# Redesigning a minibinder against a RimI-like enzyme from Kribbella

The site on this target, a ribosomal protein S18 acetylase RimI-like enzyme from Kribbella, posed an awkward chemical problem. It was mostly polar, with acidic, basic and amide side chains spread over helices, strands and loops. Such groups are comfortable in water, so a binder that covers them has to make up for the hydration they lose.

Target sequence: MQIRSYVDADLARLIDLTIDTFGPFFEDSFRPLVGETIFTRQHGDWRGDYHQEVAGLHDPAQHKYVAIAEENGVLLGYVAWNVEPARSKGTVALLAVSAAYRRSNAGTALCEHAFEAMRAAHAEYVEIGTGGDDFHAPARAFYESLGCVKLPLAVYFREL

Starting minibinder, 82 residues: MSSFLKDIIALYGLYIDPEVQEELERMYQEFKEELKKVSEEEKEALIKKFTNDVLSFPKSNGYHGMVPFSQIKKAVEESLAD

A model of the two together, with the target as the first chain:
């Protein structure tokens, strides 16, 4: 397993992995939870939103970085992070690991790579967001295994 | 506060620290100034770039990936009509 910096040729594979990784949340968890009206208004074009978001993850001029975990030309996963130097703060924006490799150490290796880069940029802490719902339970367990401290939050929806 | 910031607060709920709100407002004002300097052909690209900057700006509510690019872009575009 090799970890390397993102290049533009990676974009299509990262979009595909992102959609495959997070798409089931929108269709299988969020949509049935909130109903059609809220889903359509909030995330009706979640695929298009990911095309735009993933294309913007790598922008070193804005302290936004992406690293790739790869083995024998196979994408294992990626991490996107940013640094806010004025606040000495790092943020993990996205972490996706291919379903075939989720029991590997690819997620840990990607996060440690991002943490080392944040330390080198003089960040003193990192913030990572994930959901509190059942779909995101593996992500919560993963970040807790890295020593992260959880701040529980809730978001509520109601049709009017 | 700007109409942009009001819409962002509504999208993220009440969990945006005042310091984060001030930084978003400053980023927005800088974006508006840069928008005046670019050609009409460049404006859409600048709007998309700013939308991504807002997306990657600290997300403190644990709702990562839940506020979509299109909703933030809509808030940006609507604010420019003010």
């Amino acid at each position: 397993m090799q970890i390397r910096s993102y290049v533009d040729a990676d974009l299509a594979r990262l979009i595909d992995l992102t959609i495959d990784t997070f798409g089931p949340f929108f269709e299988d968890s969020f949509r049935p939870l909130v109903g059609e009206t809220i889903f359509t208004r909030q995330h009706g074009d979640w695929r298009g939103d990911y095309h735009q978001e993933v294309a913007g993850l790598h922008d070193p001029a804005q302290h936004k970085y992406v690293a790739i975990a790869e083995e024998n030309g196979v994408l294992l996963g990626y991490v996107a992070w940013n640094v806010e130097p004025a606040r000495s703060k790092g943020t993990v924006a996205l972490l996706a690991v291919s379903a075939a490799y989720r029991r590997s150490n690819a997620g840990t290796a990607l996060c440690e790579h991002a943490f080392e880069a944040m330390r080198a940029a003089h960040a003193e802490y990192v913030e990572i967001g994930t959901g509190g719902d059942d779909f995101h339970a593996p992500a919560r367990a993963f970040y807790e295994s890295l020593g992260c401290v959880k701040l529980p939050l809730a978001v509520y929806f109601r049709e009017l | 506060m700007s109409s942009f910031l009001k819409d962002i607060i509504a999208l993220y709920g009440l969990y945006i620290d005042p310091e984060v709100q001030e930084e978003l407002e400053r980023m927005y004002q800088e974006f508006k100034e840069e928008l005046k300097k670019v050609s009409e052909e460049e404006k859409e690209a600048l709007i998309k770039k700013f939308t991504n900057d807002v997306l990657s700006f600290p997300k403190s509510n644990g709702y990562h990936g839940m506020v979509p690019f299109s909703q933030i872009k809509k808030a940006v575009e609507e604010s420019l009509a003010d």

All structures and effects described here came from computation, not from experiment. Each candidate was made from the best design so far, called the reference, and compared with it.

## Candidate 1: L55Y + S56T + P58K + F69A

These substitutions replaced Leu55, Ser56 and Pro58 in binder helix 3 and Phe69 in helix 4. The starting design could not be placed reliably on the target, so their contacts were unknown. The predicted effect on affinity was detrimental.

The candidate had no dependable placement either, leaving no structural explanation and no way to separate the four changes. The starting design remained the reference.

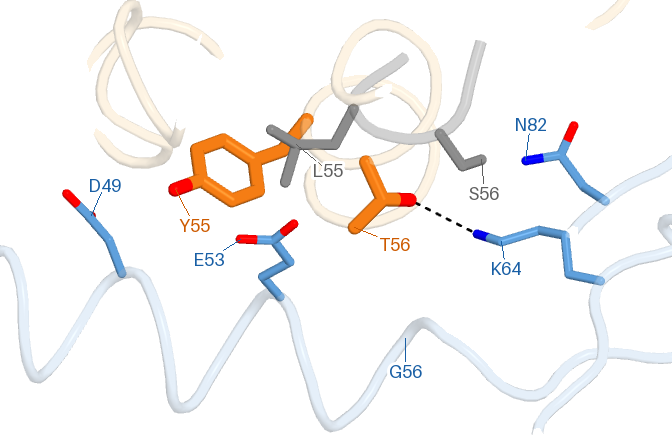
Binder substitutions S56T + L55Y with target Asp49, Glu53, Gly56, Lys64 and Asn82, showing old side chains in gray, new ones in orange and target residues in blue. These views use one predicted model apiece and draw its polar contacts as dashes; only those that persist from model to model count as bonds in the text.

## Candidate 2: D53N

Binder Asp53, in helix 3 and likewise without assignable contacts, became its neutral amide counterpart. With D53N made, the binder was predicted to bind the target better.

The complex now had a credible pose, in which Asn53 hydrogen-bonded to target Lys64. Aspartate could also pair with lysine, so the benefit may have come from removing a negative charge near target Asp59, or from the lower cost of desolvating an amide. D53N was carried forward.

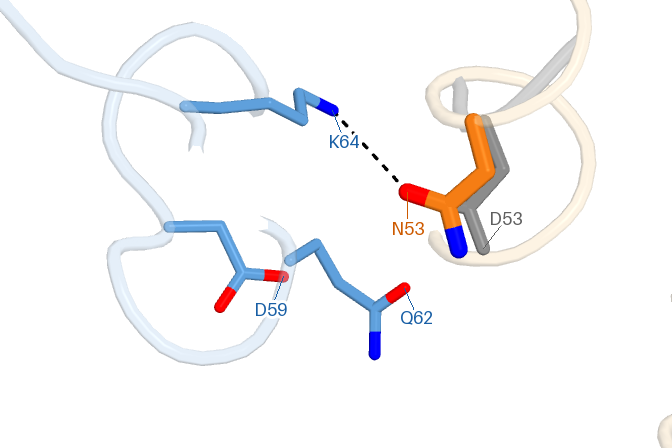
Binder substitution D53N with target Asp59, Gln62 and Lys64.

## Candidate 3: E44D + L55M + K59R + Q71L

In binder helix 3, Glu44 had no lasting contact, Leu55 rested against target Glu53, and Lys59 grazed target Glu127. In helix 4, Gln71 hydrogen-bonded to target Gln42 and the backbone of target Arg41. Once the four substitutions were introduced, the modelled interaction strengthened.

Asp44 stayed off the interface, Met55 kept the packing on target Glu53, and Arg59 brushed target Glu53, Thr91 and Ala93. Leu71 lay against target Gln42 without the hydrogen bonds, which suggested that those were expendable. No single change could be credited, and all four were kept.

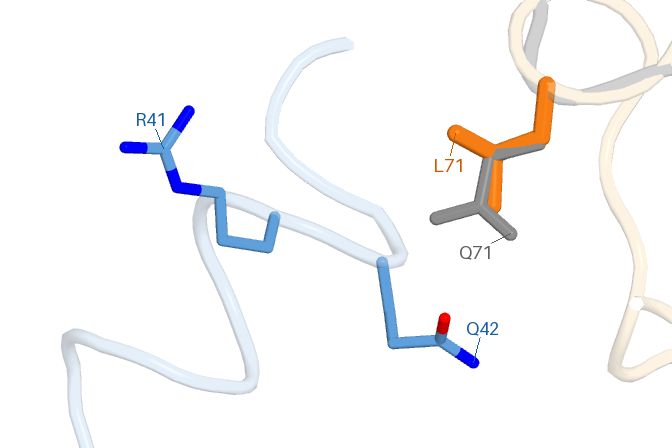
Binder substitution Q71L with target Arg41 and Gln42.

## Candidate 4: G62K + F69L

Gly62, in the binder loop between helices 3 and 4, lightly touched target Glu127 and Leu153. Binder Phe69 packed against target Asp49 and Gln52. Following G62K + F69L, the complex was predicted to be far less stable.

No trustworthy pose remained. Leucine may have been a poor replacement for the flat ring, or the loop may have needed glycine's flexibility. Both substitutions were dropped.

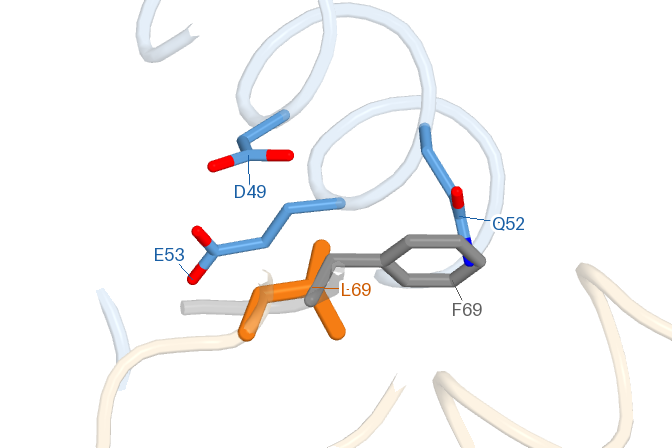
Binder substitution F69L with target Asp49, Gln52 and Glu53.

## Candidate 5: L14G + N61S

Binder Leu14 sat in a loop with no persistent target contact, while Asn61, at the end of helix 3, just reached target Lys89 and Glu127. The computed effect of L14G + N61S on affinity was beneficial.

Gly14 found no partner, but the backbone of Ser61 hydrogen-bonded to target Glu127. A smaller side chain may have let the main chain approach, although a contribution from Gly14 could not be excluded. This became the reference.

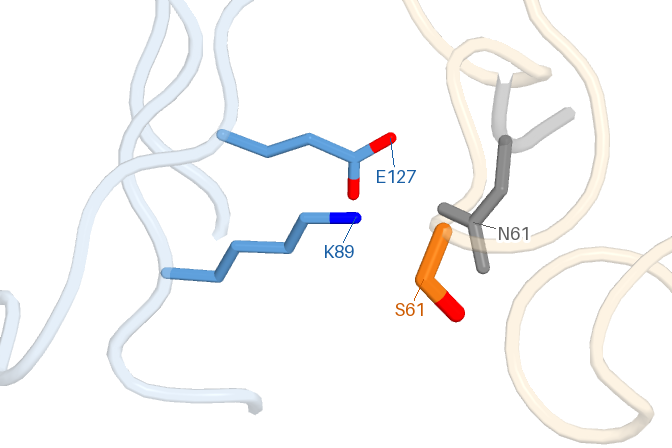
Binder substitution N61S with target Lys89 and Glu127.

## Candidate 6: T51V + P58M + G65R

Binder Thr51 and Pro58 in helix 3, and Gly65 in the following loop, all lacked a steady partner on the target. With these three substitutions made, the binder was expected to bind better.

Val51 and Met58 remained out of contact, and Arg65 skimmed target Gln42, Val155 and Phe157. Elsewhere, binder Ser60 gained a hydrogen bond to target Asn82 and packing against target Glu84. Target Glu53 gained a hydrogen bond with the backbone of binder Phe69 and lost a salt bridge it had by then formed with binder Arg59.

Proline lacks the backbone NH that a helix uses for hydrogen bonding, so its removal plausibly helped seat Ser60, but it was not tested alone. All three substitutions were retained.

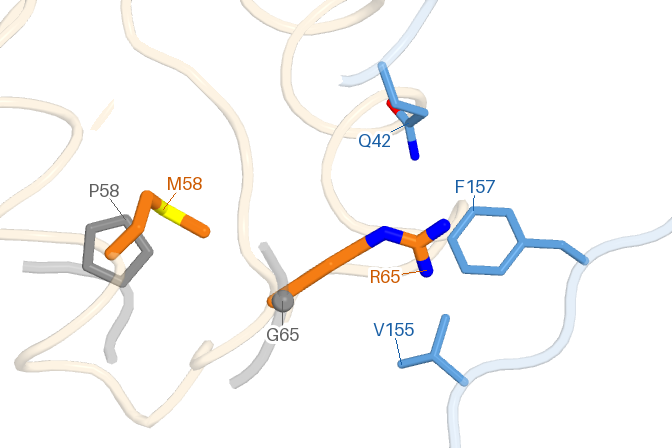
Binder substitutions G65R + P58M with target Gln42, Val155 and Phe157.

## Candidate 7: S56K + F69Y

Binder Ser56 touched and hydrogen-bonded to target Lys64. Binder Phe69 lay against target Asp49, Gln52 and Glu53, with its backbone bonded to the last. Once S56K + F69Y was introduced, the predicted interaction weakened sharply.

The binder could no longer be positioned with confidence. A lysine facing target Lys64 would invite repulsion, and tyrosine's hydroxyl might not have fitted. Either could have been responsible, and neither was kept.

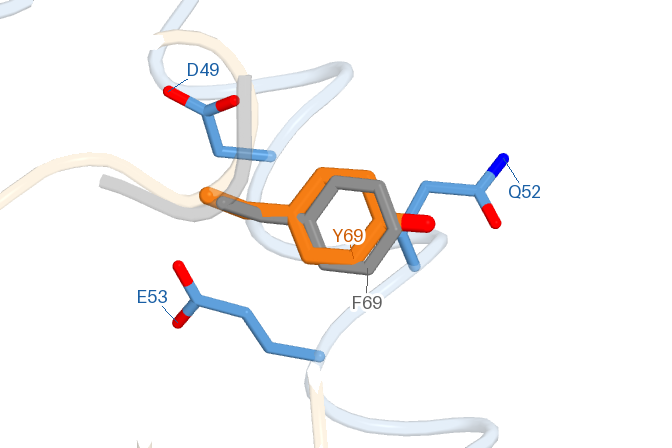
Binder substitution F69Y, laid onto the reference pose, with target Asp49, Gln52 and Glu53.

## Candidate 8: M66F + F69T

Binder Met66, in the loop, packed against target Phe25 and Phe26, while binder Phe69 covered target Asp49, Gln52 and Glu53. Following M66F + F69T, the modelled complex was much less stable.

Its geometry was too uncertain to read. A rigid ring may not have fitted where flexible methionine did, and threonine would cover much less surface than phenylalanine. The reference stood.

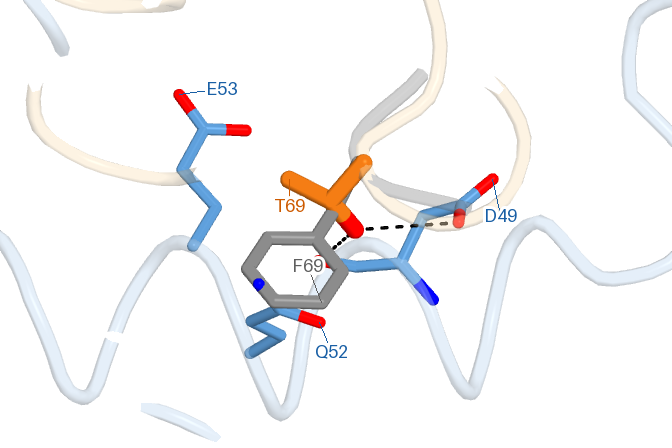
Binder substitution F69T with target Asp49, Gln52 and Glu53.

## Candidate 9: S61D + F69H

In the reference, binder Ser61 made only glancing contact with target Arg87 and Lys89, and binder Phe69 still sat on target Asp49, Gln52 and Glu53. The predicted effect of this pair on affinity was strongly detrimental.

Asp61 formed a salt bridge with target Arg87 but also came close to the like charge of target Glu84. His69 packed only against target Gln52, and binder Arg59 regained its bridge to target Glu53. Repulsion, reduced packing or both probably outweighed the new ion pairs, and the candidate was set aside.

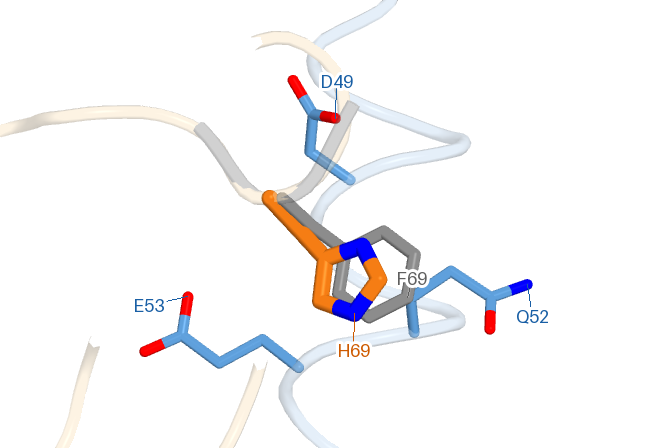
Binder substitution F69H with target Asp49, Gln52 and Glu53.

## Candidate 10: P68E + F69S + L71E

Around the start of binder helix 4, Pro68 leaned on target His43, Phe69 occupied its usual patch, and Leu71 grazed target Arg41 and Gln42. With all three replaced, the binder was predicted to bind far worse.

No reliable pose emerged. The changes probably removed nonpolar packing while bringing two carboxylates toward target Asp45 and Asp49. None was carried forward.

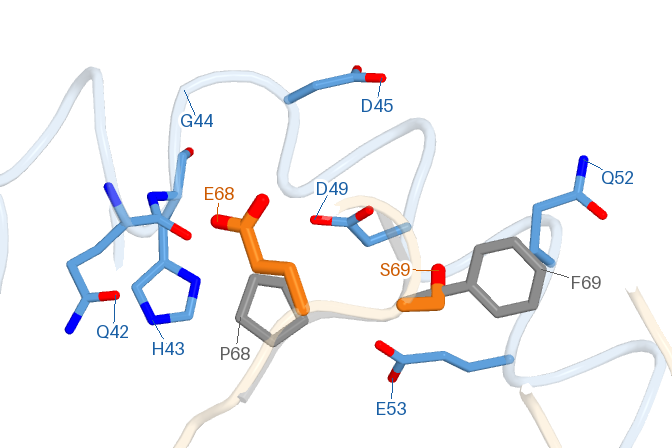
Binder substitutions F69S + P68E, laid onto the reference pose, with target Gln42, His43, Gly44, Asp45, Asp49, Gln52 and Glu53.

## Candidate 11: K49I + N52D

In binder helix 3, Lys49 just reached target Asp59. Binder Asn52 hydrogen-bonded to the backbone of target Gln52 and packed against target Gly56. Once K49I + N52D was introduced, the computed interaction weakened greatly.

The new contacts could not be assigned. Aspartate cannot donate a side-chain hydrogen bond as asparagine does, and both changes made the binder more negative beside an acidic stretch of the target, which may explain the result. Both were discarded.

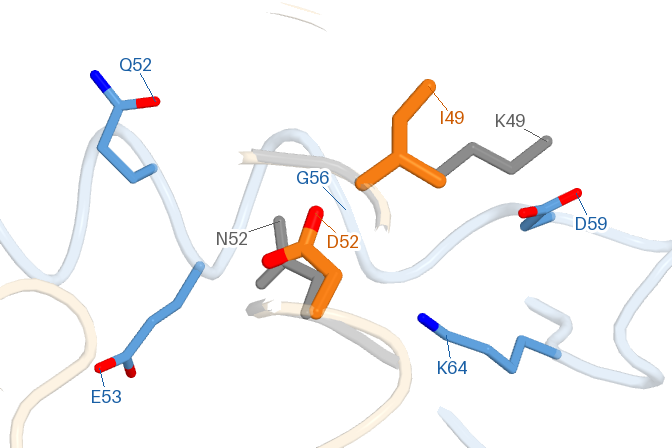
Binder substitutions N52D + K49I, laid onto the reference pose, with target Gln52, Glu53, Gly56, Asp59 and Lys64.

## Candidate 12: S56N + S70Q

Binder Ser56 hydrogen-bonded to target Lys64, and Ser70 in binder helix 4 held target Asp49 through both backbone and side chain. Following S56N + S70Q, the complex was expected to be far less stable.

It had no well-defined pose. Both replacements could still form hydrogen bonds, so extra size at one or both positions was a plausible cause. The serines stayed.

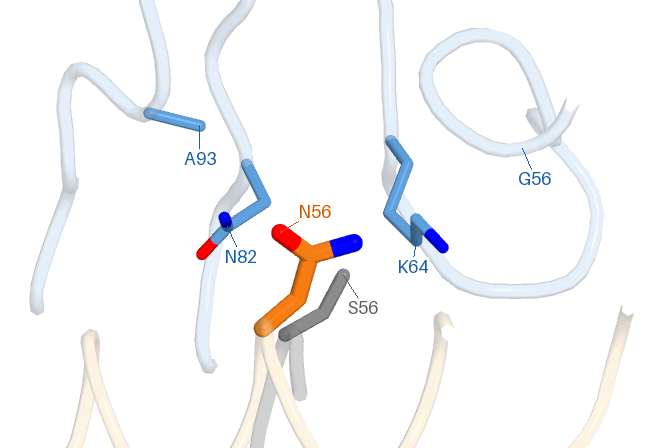
Binder substitution S56N with target Gly56, Lys64, Asn82 and Ala93.

## Candidate 13: F57Y + S70N

Phe57 in binder helix 3 brushed target Glu84, while binder Ser70 bonded to target Asp49. The modelled effect of F57Y + S70N on affinity was detrimental.

Tyr57 kept the light contact, and Asn70 hydrogen-bonded to target Asp45 as well as Asp49. However, binder Ser60 lost its packing on target Glu84, and target Glu53 left binder Phe69 for a salt bridge with binder Arg59. The larger side chains may have shifted the fit enough to cancel the local gain. The reference was unchanged.

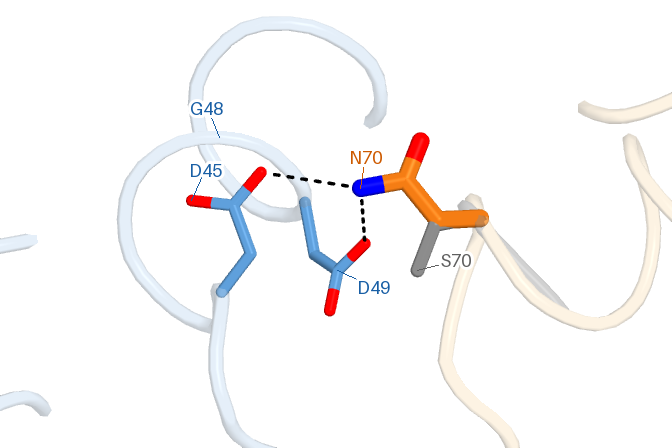
Binder substitution S70N with target Asp45, Gly48 and Asp49.

## Candidate 14: N53F

Binder Asn53 lay against target Gln62 and hydrogen-bonded to target Lys64. With N53F made, the binder was predicted to bind worse.

Phe53 kept the packing but could not form the hydrogen bond, the likeliest reason for the decline. Target Glu53 again exchanged binder Phe69 for Arg59. Asn53 was retained.

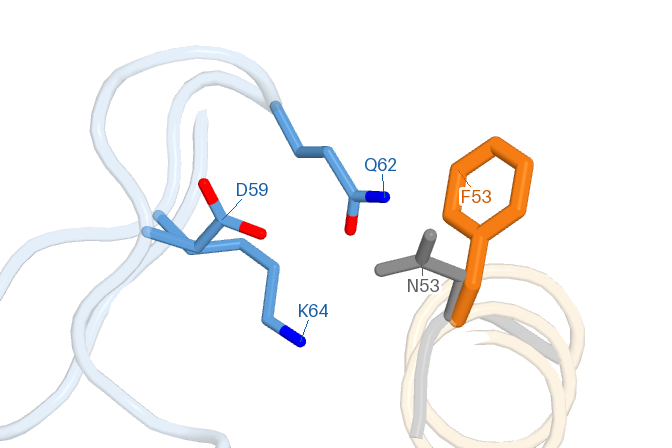
Binder substitution N53F with target Asp59, Gln62 and Lys64.

## Candidate 15: M27R + D82Q

Neither Met27 in binder helix 2 nor the binder's C-terminal Asp82 touched the target consistently. Once M27R + D82Q was introduced, the predicted interaction strengthened.

The new residues made no steady contact either. Target Glu53 switched from binder Phe69 to Arg59, but that had also happened in poorer candidates, so the contacts did not explain the gain. A more positive overall charge may have suited the site's many acids. This became the reference.

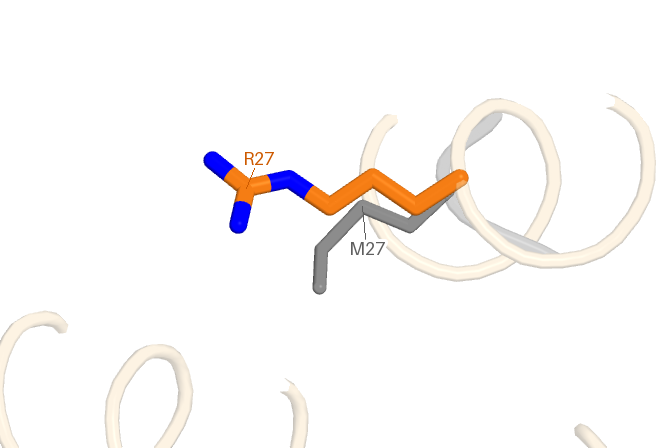
Binder substitution M27R, with no target residue close enough to be drawn.

## Candidate 16: N53F + R59H + P68Y

Binder Asn53 bonded to target Lys64, and binder Pro68 rested on target His43. Binder Arg59 bridged to target Glu53 while packing against target Thr91 and Ala93. Following the three substitutions, the computed complex was much less stable.

No convincing pose was left. N53F had already been unfavorable alone, histidine lacks arginine's reach and dependable charge, and tyrosine may have disturbed the loop. Their shares could not be separated, and none was kept.

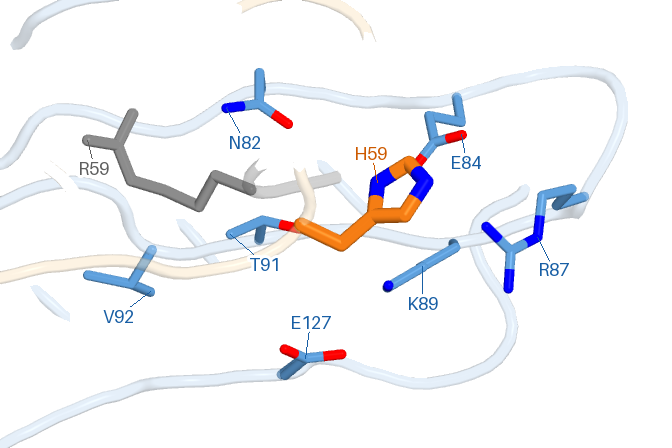
Binder substitution R59H with target Asn82, Glu84, Arg87, Lys89, Thr91, Val92 and Glu127.

## What this target wanted from a binder

Candidate 15 was the best overall, with a confidently modelled interface and far better predicted binding than the start. It carried L14G + M27R + E44D + T51V + D53N + L55M + P58M + K59R + N61S + G65R + Q71L + D82Q.

Final sequence: MSSFLKDIIALYGGYIDPEVQEELERRYQEFKEELKKVSEEEKDALIKKFVNNVMSFMRSSGYHRMVPFSLIKKAVEESLAQ

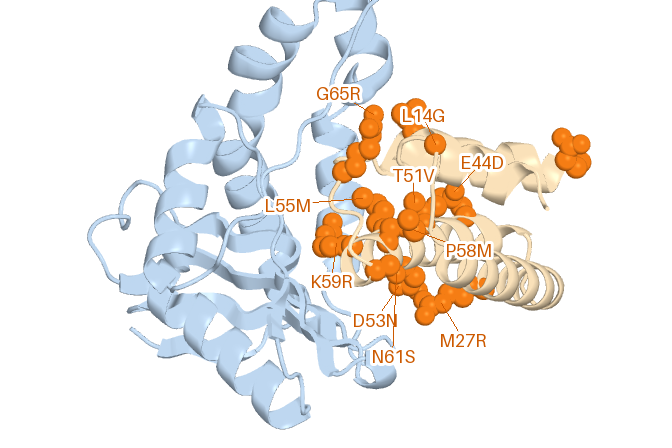
The final complex, with the target in pale blue, the binder in pale orange and side chains that differ from the start as orange spheres.

Along binder helix 3, the predictions favored compact, neutral hydrogen-bonding residues: Asn52 for the backbone of target Gln52, Asn53 and Ser56 for target Lys64, and Ser60 for target Asn82 and Lys89. The cleanest evidence was at position 53, where asparagine beat both aspartate and phenylalanine in single substitutions. Longer binder side chains completed this face, with Lys48 on target Gln52, and Met55 and the positively charged Arg59 on target Glu53.

In the loop and helix 4, the favored designs placed nonpolar Met66 on target Phe25 and Phe26, Pro68 on target His43, and Phe69 on target Asp49 and Gln52. Binder His64 and Ser70 added hydrogen bonds to target Glu127 and Asp49, respectively.

Every candidate that replaced binder Phe69 fared worse, although each also carried other changes. With the same caveat, the predictions argued against enlarging binder Ser56 or Ser70 and against acids at binder positions 52, 61, 68 and 71. They favored preserving the existing fit, since an extra hydrogen bond or salt bridge did not by itself ensure better predicted binding.